# Shaping an antibody against a bacterial plasmid stabilization protein

Our target is a bacterial plasmid stabilization protein: MSPRQIDVHPEAVAEARAAAQWYRERSALATDAFLAELDRAVERITENPEMYPRYVRGTRRYLLQRFPFYLVYREVSGKLEVVAIAHGRRKPGYWKRRIA

We start from this antibody Fv: VH: EVQLVESGGGVVQPGGSLRLSCAASGFTILSYAMHWVRQAPGKGLEWVSVIIPGSSNTYYADSVKGRFSISRDDSKNSLYLQMNSLRTEDTALYYCAKTKSENRFKAIYGGFPMDVWGQGTTVTVSS VL: QSVLTQPPSASGTPGQRVTISCSGSSSNIGGDDVNWYQQLPGTAPKLLIYSNNKRPSGVPDRFSGSKSGTSASLAISGLQSEDEADYYCAALDDNVVLVFGGGTKLTVL

Folding the sequences together gives this model.
């Protein structure tokens, strides 16, 4: 069984790097755990893309377990894409221009 | 017995095209971020491009954007670099390299430490 | 600019400790890990240090790395003649562009 591929929007990559840097300034262990949860999240999304709750604008979201972040993702024309890696306090839908 | 072997280099005129290949053995190329890095004669290392594991995401150095295209063929366990509109400044030894970690976010944040390199293939662009 | 600056050369005698600096900015070294590569004459580069200060298997512990702010340093203690090589620092910048330093040619006298 081959897992599906998933792309990550460049601005979502930037969000993950900024968050990782914030954790790095506080705890190397927290940084490693955060990155590991992100990598696990993309694996789980590719394994079962319809398993996680629907969100706005035709997306779904995957909540991280130990960190206040979620991945916003979608499927268009058979392709999976993470459009945001968002802190829980961000305004819902701030990423909408990434999917226009 | 992890190994990378580049091929496809040669002599080409400015404006020409070449396609480089990199055959991987001992690991599954799809699982790792894979790079092209070049070194002009007597010069330092210059990163060219990366393709991200489990995705079609690609990134390029500004010097090659729009002219070069990185790709992979998972069935052949091979990496490619399509080089178009070649210039004399593209003359270099081209290396294929594998990122150490198979995870994408951990690799990206860590700056893509490249733990396996090929021997390189030479590209010469001259009239 | 986002260029990593290294001294173009360094030297030492066998048994000495030598350091090689790498100076960057908040957009590269300041925001991400630094990796170091060794390139022996006529060979492909070899990963020497990753994650600022970690050694891959097979790299002797006389090689060490450190990072402070927007700068990094590679230290080689107990210098040996086989350490004569070019050394490159590398870091990813805010645009996901991997940047190498200009390289340092280490001569063992």
């Amino acid at each position: 069984m081959s897992p599906r591929q998933i792309d990550v929007h460049p601005e979502a990559v930037a969000e993950a790097r900024a968050a990782a840097q914030w954790y790095r300034e506080r705890s190397a262990l927290a940084t490693d755990a955060f990155l590991a949860e992100l990598d696990r999240a993309v694996e789980r999304i590719t394994e079962n893309p319809e398993m996680y709750p629907r969100y706005v604008r035709g997306t779904r979201r995957y909540l991280l377990q130990r960190f206040p972040f979620y991945l916003v993702y979608r499927e268009v024309s058979g392709k999976l894409e993470v459009v945001a890696i968002a802190h829980g306090r961000r305004k819902p839908g701030y990423w909408k221009r990434r999917i226009a | 017995e992890v190994q990378l072997v580049e091929s496809g280099g040669g002599v080409v005129q400015p404006g020409g095209s070449l396609r480089l290949s990199c055959a991987a053995s001992g690991f599954t190329i799809l699982s790792y971020a894979m790079h092209w890095v070049r070194q002009a004669p007597g010069k330092g290392l210059e990163w060219v491009s990366v393709i991200i594991p489990g995705s079609s995401n690609t990134y390029y150095a500004d010097s090659v954007k729009g002219r070069f295209s990185i790709s992979r063929d998972d069935s052949k366990n091979s990496l490619y670099l399509q080089m178009n509109s070649l210039r004399t400044e593209d003359t270099a030894l081209y290396y294929c390299a594998k990122t150490k970690s198979e995870n994408r976010f951990k690799a990206i944040y860590g700056g893509f430490p490249m733990d396996v390199w090929g021997q390189g293939t030479t590209v010469t662009v001259s009239s | 600019q986002s260029v990593l600056t290294q001294p173009p050369s360094a030297s030492g005698t066998p048994g000495q400790r030598v350091t090689i600096s790498c100076s960057g900015s908040s957009s590269n070294i300041g925001g991400d890990d630094v990796n170091w590569y060794q390139q022996l004459p006529g060979t492909a580069p070899k990963l020497l240090i990753y994650s600022n200060n970690k050694r891959p298997s097979g790299v002797p512990d006389r090689f060490s790395g450190s990072k402070s702010g927007t700068s990094a340093s590679l230290a080689i203690s107990g210098l040996q003649s086989e350490d004569e090589a070019d050394y490159y620092c590398a870091a990813l910048d805010d645009n996901v562009v991997l940047v190498f330093g200009g390289g340092t040619k280490l001569t063992v006298l």

Let's walk across the site. VH CDR-H2 lies along the target's loop from Q5 to V8. VH CDR-H3 reaches between helices, toward A16, L35, L38 and D39, while VL faces R17, Q21 and R24.

Antibody residues carry VH or VL, the others are the target's, and numbering runs sequentially along each chain. Every structure and outcome here is computational, decided by prediction rather than by an assay.

## Step 1: VH N103G and VH Y109L

We begin by shrinking VH N103, which rests against D39, and VH Y109, which covers A20, Q21, R24 and L35. Predicted affinity improves over the starting design, and we keep both mutations.

The glycine only grazes D39. The leucine holds on to L35, reaches A16 and R17, and hydrogen-bonds to R24 through its backbone. It may fit between the helices better than a ring, though glycine's flexibility could also help.

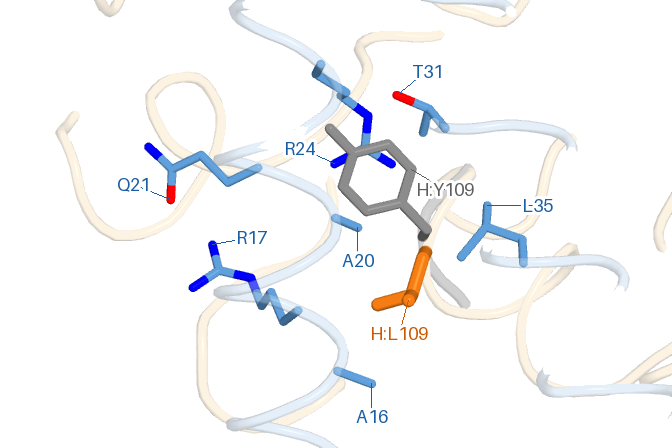
VH Y109L, with the old side chain gray, the new one orange, and target residues including A16, R17, R24 and L35 blue. Only one of the repeated predictions is pictured each time, with dashes for its possible hydrogen bonds; the text counts only contacts that most of the models share.

## Step 2: VH S56T, VL D33Y and VL V96I

Here all three side chains grow. VH S56 hydrogen-bonds to D7, VL D33 forms a salt bridge with R24, and VL V96 just reaches V13. When these mutations are introduced, the modelled complex is tighter, so they carry forward.

The threonine preserves the bonds to D7, the tyrosine lies against R24, and the isoleucine settles onto V13. Added packing plausibly outweighs the lost salt bridge.

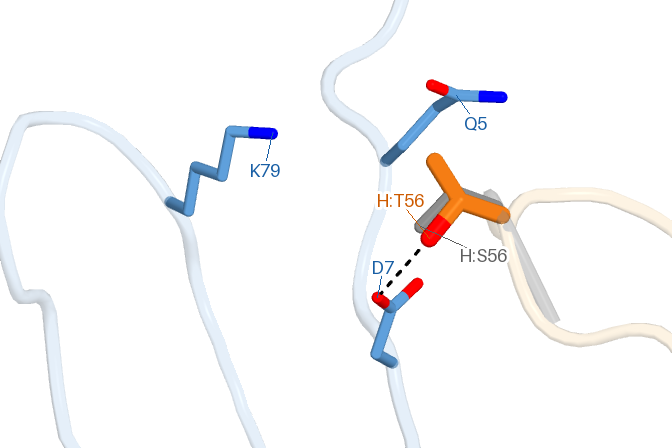
VH S56T beside the target's Q5, D7 and K79.

## Step 3: VH Y59V, VL S27W and VL L92E

VH Y59 brushes V13, the backbone of VL S27 bonds to R17, and VL L92 grazes that arginine. Introduced into the best design so far, these mutations produce a large loss in predicted binding, and we drop them.

The valine and tryptophan make no lasting contact. The glutamate pairs with R17, but VL D94 stops doing so, and CDR-H2 loses contacts with D7 and V8. The new salt bridge may simply displace an existing one.

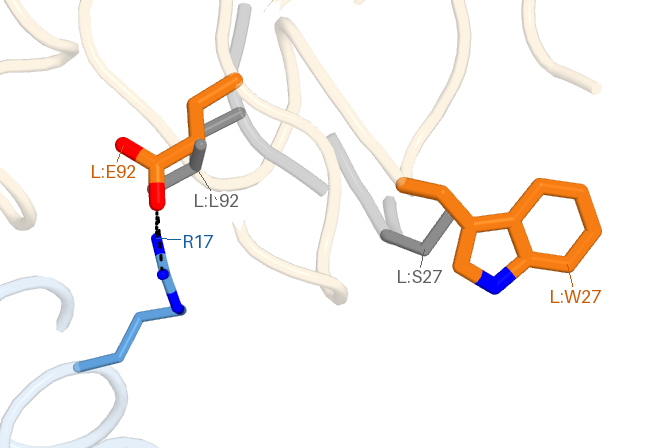
VL L92E and VL S27W with the target's R17.

## Step 4: VH N57H and VL N28F

Now two asparagines give way to rings. VH N57 touches D7 and bonds to the backbone of V8, while VL N28 hardly meets R17. The computed outcome is a complex of about the same stability, so the asparagines stay.

The histidine keeps the D7 contact without the V8 bond, and the phenylalanine finds no steady partner. A new hydrogen bond from VH S55 to D7 may compensate.

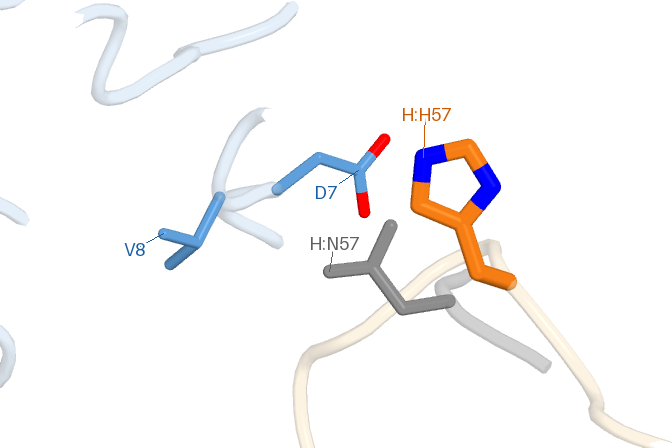
VH N57H beside the target's D7 and V8.

## Step 5: VH R104V, VL G31Y and VL L92W

VH R104 leans on I6 and bonds to its backbone. The backbone of VL G31 bonds to R24, and VL L92 skims R17. If these mutations are made, the antibody is expected to bind far worse, and we discard them.

The valine retains a backbone bond to D39 but loses I6. The tyrosine adds packing on R17, A18 and Q21, while the tryptophan remains peripheral. Perhaps valine is too short here, although either new ring could share the blame.

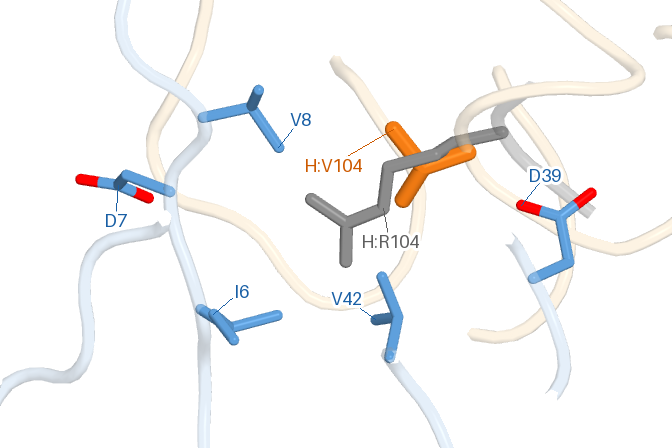
VH R104V near the target's I6, V8 and D39.

## Step 6: VH G103A, VH F105T and VL Y33S

Look at VH F105, nestled among V8, A16, L38, D39 and I85. VH G103 grazes D39, and VL Y33 lies on R24. With all three replaced, predicted affinity falls far below the best design so far, and we keep none.

The antibody can no longer be placed reliably, so we have no contacts to read. A likely reason is that small, polar threonine cannot fill a hydrophobic pocket.

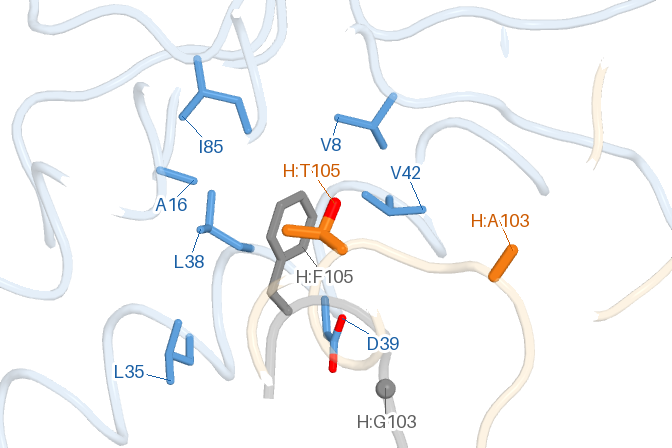
VH F105T and VH G103A with the target's V8, L38, D39 and I85.

## Step 7: VH G54S, VH S55N and VL N28E

VH G54 pairs backbone to backbone with I6, VH S55 contacts Q5 and D7, and VL N28 brushes R17. When the mutations go in, the modelled complex is weaker, so we revert.

The new serine and asparagine make only glancing contacts, VH T56 loses its backbone bond to D7, and the glutamate engages nothing steadily. Larger side chains may push CDR-H2 off the target's loop.

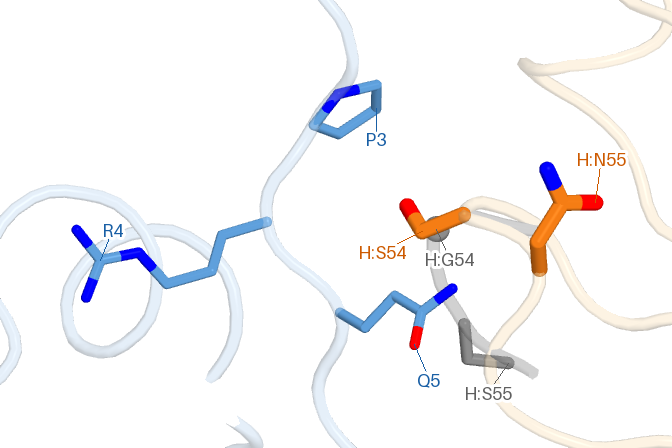
VH S55N and VH G54S near the target's P3, R4 and Q5, with the old binder laid onto the new pose.

## Step 8: VH R104K, VL D32E and VL Y33N

These mutations preserve every charge. VH R104 holds I6, VL D32 pairs with R17, and VL Y33 covers R24. Introduced together, they produce a loss in predicted binding and are set aside.

The lysine still bonds to I6 but shifts its packing to V8, and the glutamate retains the salt bridge. The asparagine hydrogen-bonds to R24, which may be a poor substitute for a ring's broad contact.

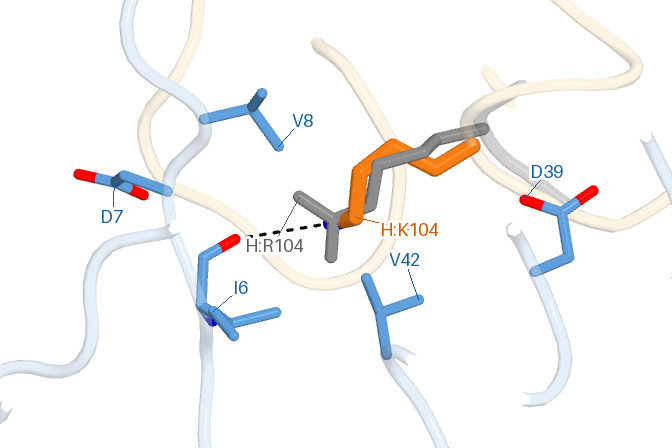
VH R104K near the target's I6, V8 and D39.

## Step 9: VH G54V and VH L109W

Next we enlarge VH G54, whose backbone pairs with I6, and VH L109, which sits among A16, R17 and L35. The computed outcome is a strongly destabilized complex, and neither mutation stays.

The valine keeps the backbone bond. The tryptophan lies much as the original tyrosine did, also reaching T31, and gives up A16, R17 and the backbone bond to R24. This suggests that large rings miss leucine's niche, though the valine may also strain its loop.

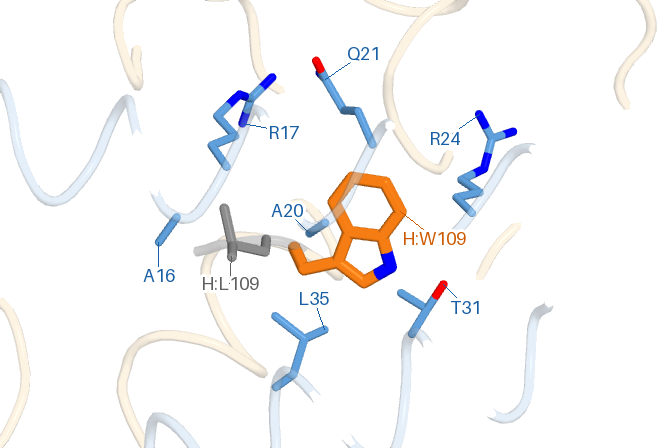
VH L109W among the target's A16, A20, R24, T31 and L35.

## Step 10: VL S27N, VL G31R and VL D94K

VL S27 and VL G31 make backbone bonds to R17 and R24 respectively, and VL D94 forms a salt bridge with R17. If we make these mutations, the antibody is predicted to bind about equally well, and we leave it as it was.

The asparagine and lysine scarcely reach R17. The new arginine brings a like charge near R17, yet packs against it and hydrogen-bonds to Q21. Those contacts may offset the poorer electrostatics.

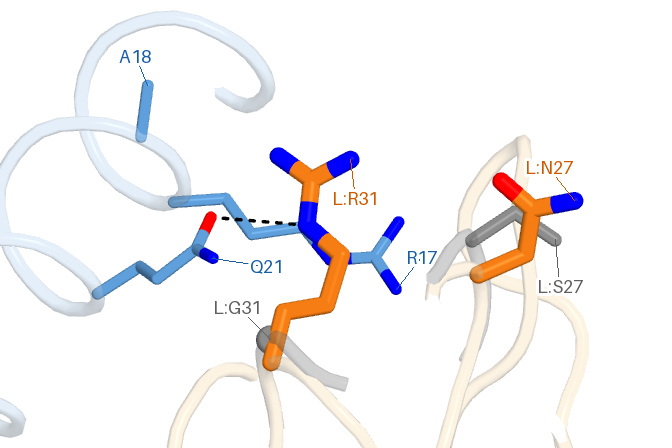
VL G31R and VL S27N beside the target's R17, A18 and Q21.

## Step 11: VH N57V and VH F105H

VH N57 contacts D7 and V8, and VH F105 fills the hydrophobic pocket. With valine and histidine in their places, predicted affinity is greatly diminished, so we reject the pair.

No dependable bound structure emerges. Histidine is aromatic but probably too polar for this pocket, though we cannot separate its effect from the valine's.

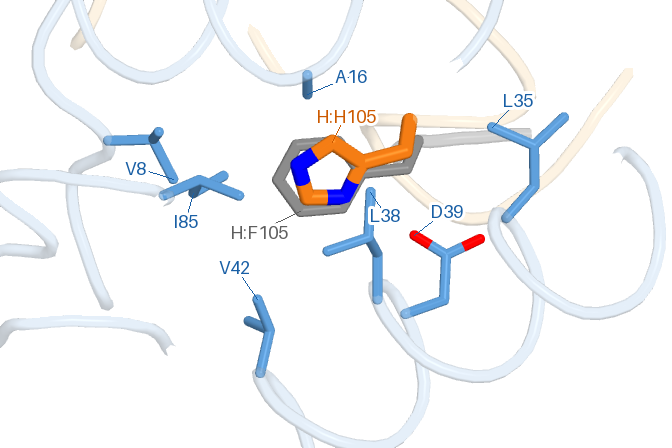
VH F105H with the target's V8, A16, L38 and I85.

## Step 12: VH K106W and VL Y33E

VH K106 rests on A36 and bonds to D39 through its backbone, while VL Y33 covers R24. When tryptophan and glutamate are introduced, the modelled complex is much weaker, and we undo both.

The tryptophan keeps the backbone bond but packs against the target's D32 and L35. The glutamate forms a salt bridge with R24. These contacts don't explain so large a loss, though removing a positive charge beside an acidic helix may matter.

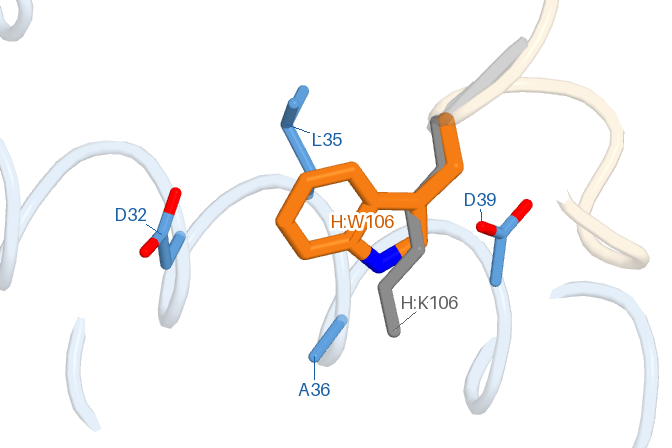
VH K106W beside the target's D32, L35, A36 and D39.

## Step 13: VH T56L, VH F105W and VH K106F

VH T56 bonds to D7, VH F105 occupies the pocket, and VH K106 touches A36. Introduced into the best design so far, these bulkier residues produce a steep loss in predicted binding and go no further.

Notice that the new phenylalanine takes over the pocket, leaving the tryptophan against V8. The leucine loses the D7 bonds, and neighbouring CDR-H2 contacts disappear. Tryptophan may be too large, shifting CDR-H3 along by a residue.

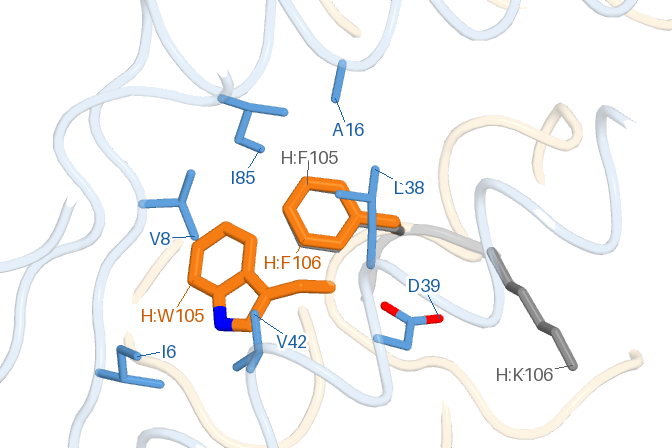
VH F105W and VH K106F with the target's V8, L38, V42 and I85.

## Step 14: VH I52L, VH P53A and VH R104Y

VH I52 and VH P53 have no stable contact with the target, whereas VH R104 holds I6 and D39. The computed outcome of replacing them is a more stable complex, and all three mutations carry forward.

The tyrosine exchanges I6 for V8 and keeps the backbone bond to D39. The leucine and alanine remain off the interface, but VH S55 gains hydrogen bonds to I6 and D7, and VH L30 meets Q5. The gain could come from a reshaped CDR-H2, the new ring, or both.

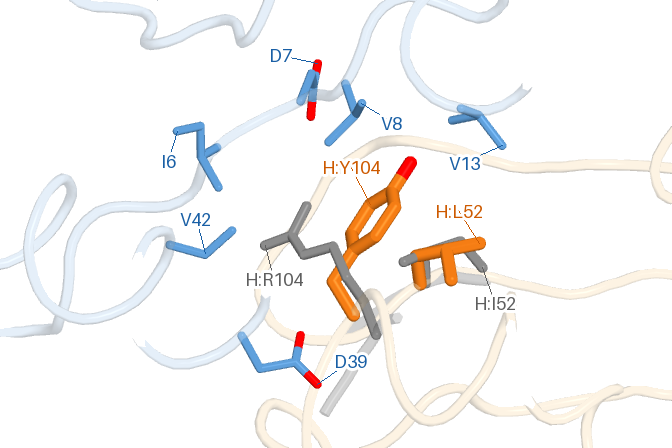
VH R104Y and VH I52L with the target's I6, D7, V8 and D39.

## Step 15: VH T56R, VH F105I and VL G31N

VH T56 bonds to D7, VH F105 spans V8, A16, L38, V42 and I85, and the backbone of VL G31 bonds to R24. If these mutations are made, the antibody is expected to bind far worse, so we abandon them.

The isoleucine loses V8, A16 and I85, the arginine lets go of D7, and the asparagine's backbone bonds to R17 instead. An underfilled pocket and a loosened CDR-H2 probably both contribute.

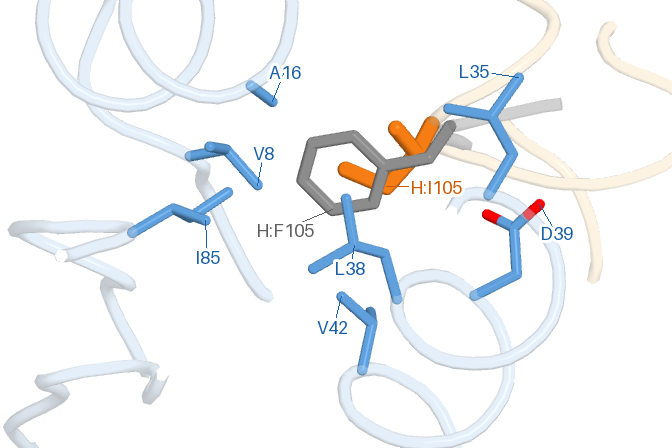
VH F105I among the target's V8, A16, L38, V42 and I85.

## Step 16: VH I108L, VL Y33S and VL I96A

VH I108 and VL I96 both press on V13, and VL Y33 lies against R24. After these mutations, predicted affinity is diminished, and we keep the earlier residues.

The leucine still meets V13, but the alanine falls short and the serine only skims R24. VH S55 also loses hydrogen bonds. Reduced VL packing is a plausible cause.

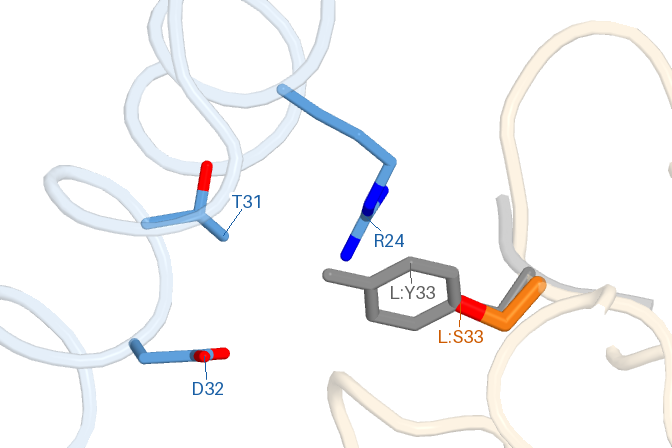
VL Y33S near the target's R24, T31 and D32.

## Step 17: VH Y104I, VL Y33D and VL I96V

Here we replace VH Y104, which rests on V8, and return the VL positions touching R24 and V13 to their starting residues. When we do, the modelled complex is weaker, so these mutations are dropped.

The isoleucine retains V8, the aspartate restores the R24 salt bridge, and the valine hardly reaches V13. As in step 2, packing seems worth more than that charge pair, although the VH mutation clouds the comparison.

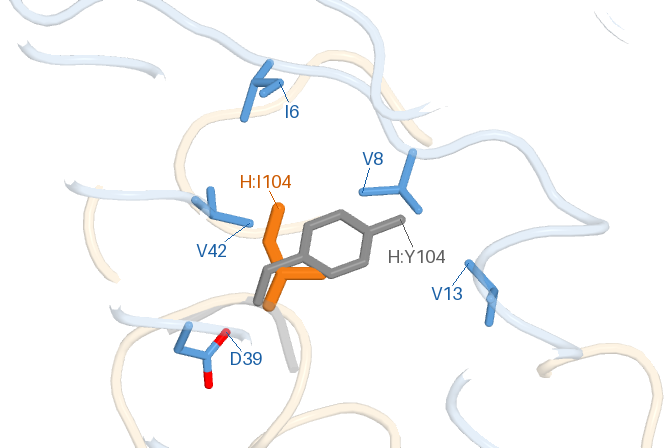
VH Y104I near the target's I6, V8, V13, D39 and V42.

## What this target wants from a binder

The best design overall comes from step 14 and is predicted to bind far better than the start. It carries VH I52L, VH P53A, VH S56T, VH N103G, VH R104Y, VH Y109L, VL D33Y and VL V96I.

Here is its sequence: VH: EVQLVESGGGVVQPGGSLRLSCAASGFTILSYAMHWVRQAPGKGLEWVSVILAGSTNTYYADSVKGRFSISRDDSKNSLYLQMNSLRTEDTALYYCAKTKSEGYFKAILGGFPMDVWGQGTTVTVSS VL: QSVLTQPPSASGTPGQRVTISCSGSSSNIGGDYVNWYQQLPGTAPKLLIYSNNKRPSGVPDRFSGSKSGTSASLAISGLQSEDEADYYCAALDDNIVLVFGGGTKLTVL

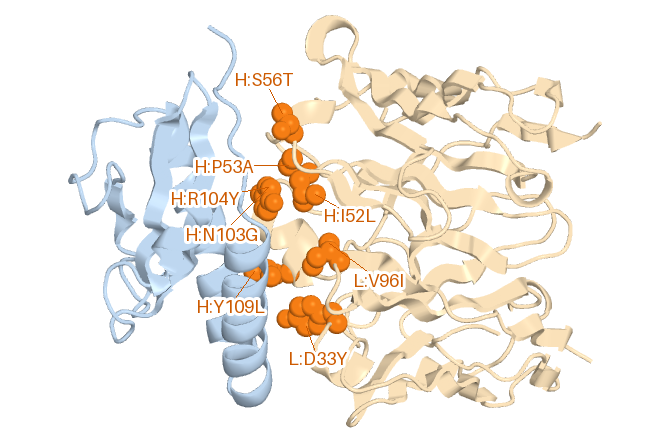
The final complex, with the target pale blue, the binder pale orange, and side chains that differ from the start as orange spheres.

Our mutations always come in groups, so each preference is an inference. Above all, the predictions favor phenylalanine at VH 105, in the pocket formed by V8, A16, L38, V42 and I85, with the surrounding backbone bonded to D39. Nearby, they favor tyrosine at VH 104, lysine at VH 106 and a compact leucine at VH 109.

Along Q5 to V8, they favor glycine at VH 54 and small hydroxyl side chains at VH 55 and VH 56. Across the site, they favor tyrosine at VL 33 against R24, and isoleucines at VL 96 and VH 108 against V13. VL D32 and VL D94 pair with R17, though the latter aspartate appears replaceable.

The predictions argue against smaller, larger or more polar residues at VH 105, bulk from VH 54 to VH 56, rings at VH 106 or VH 109, and giving up packing just to gain a salt bridge.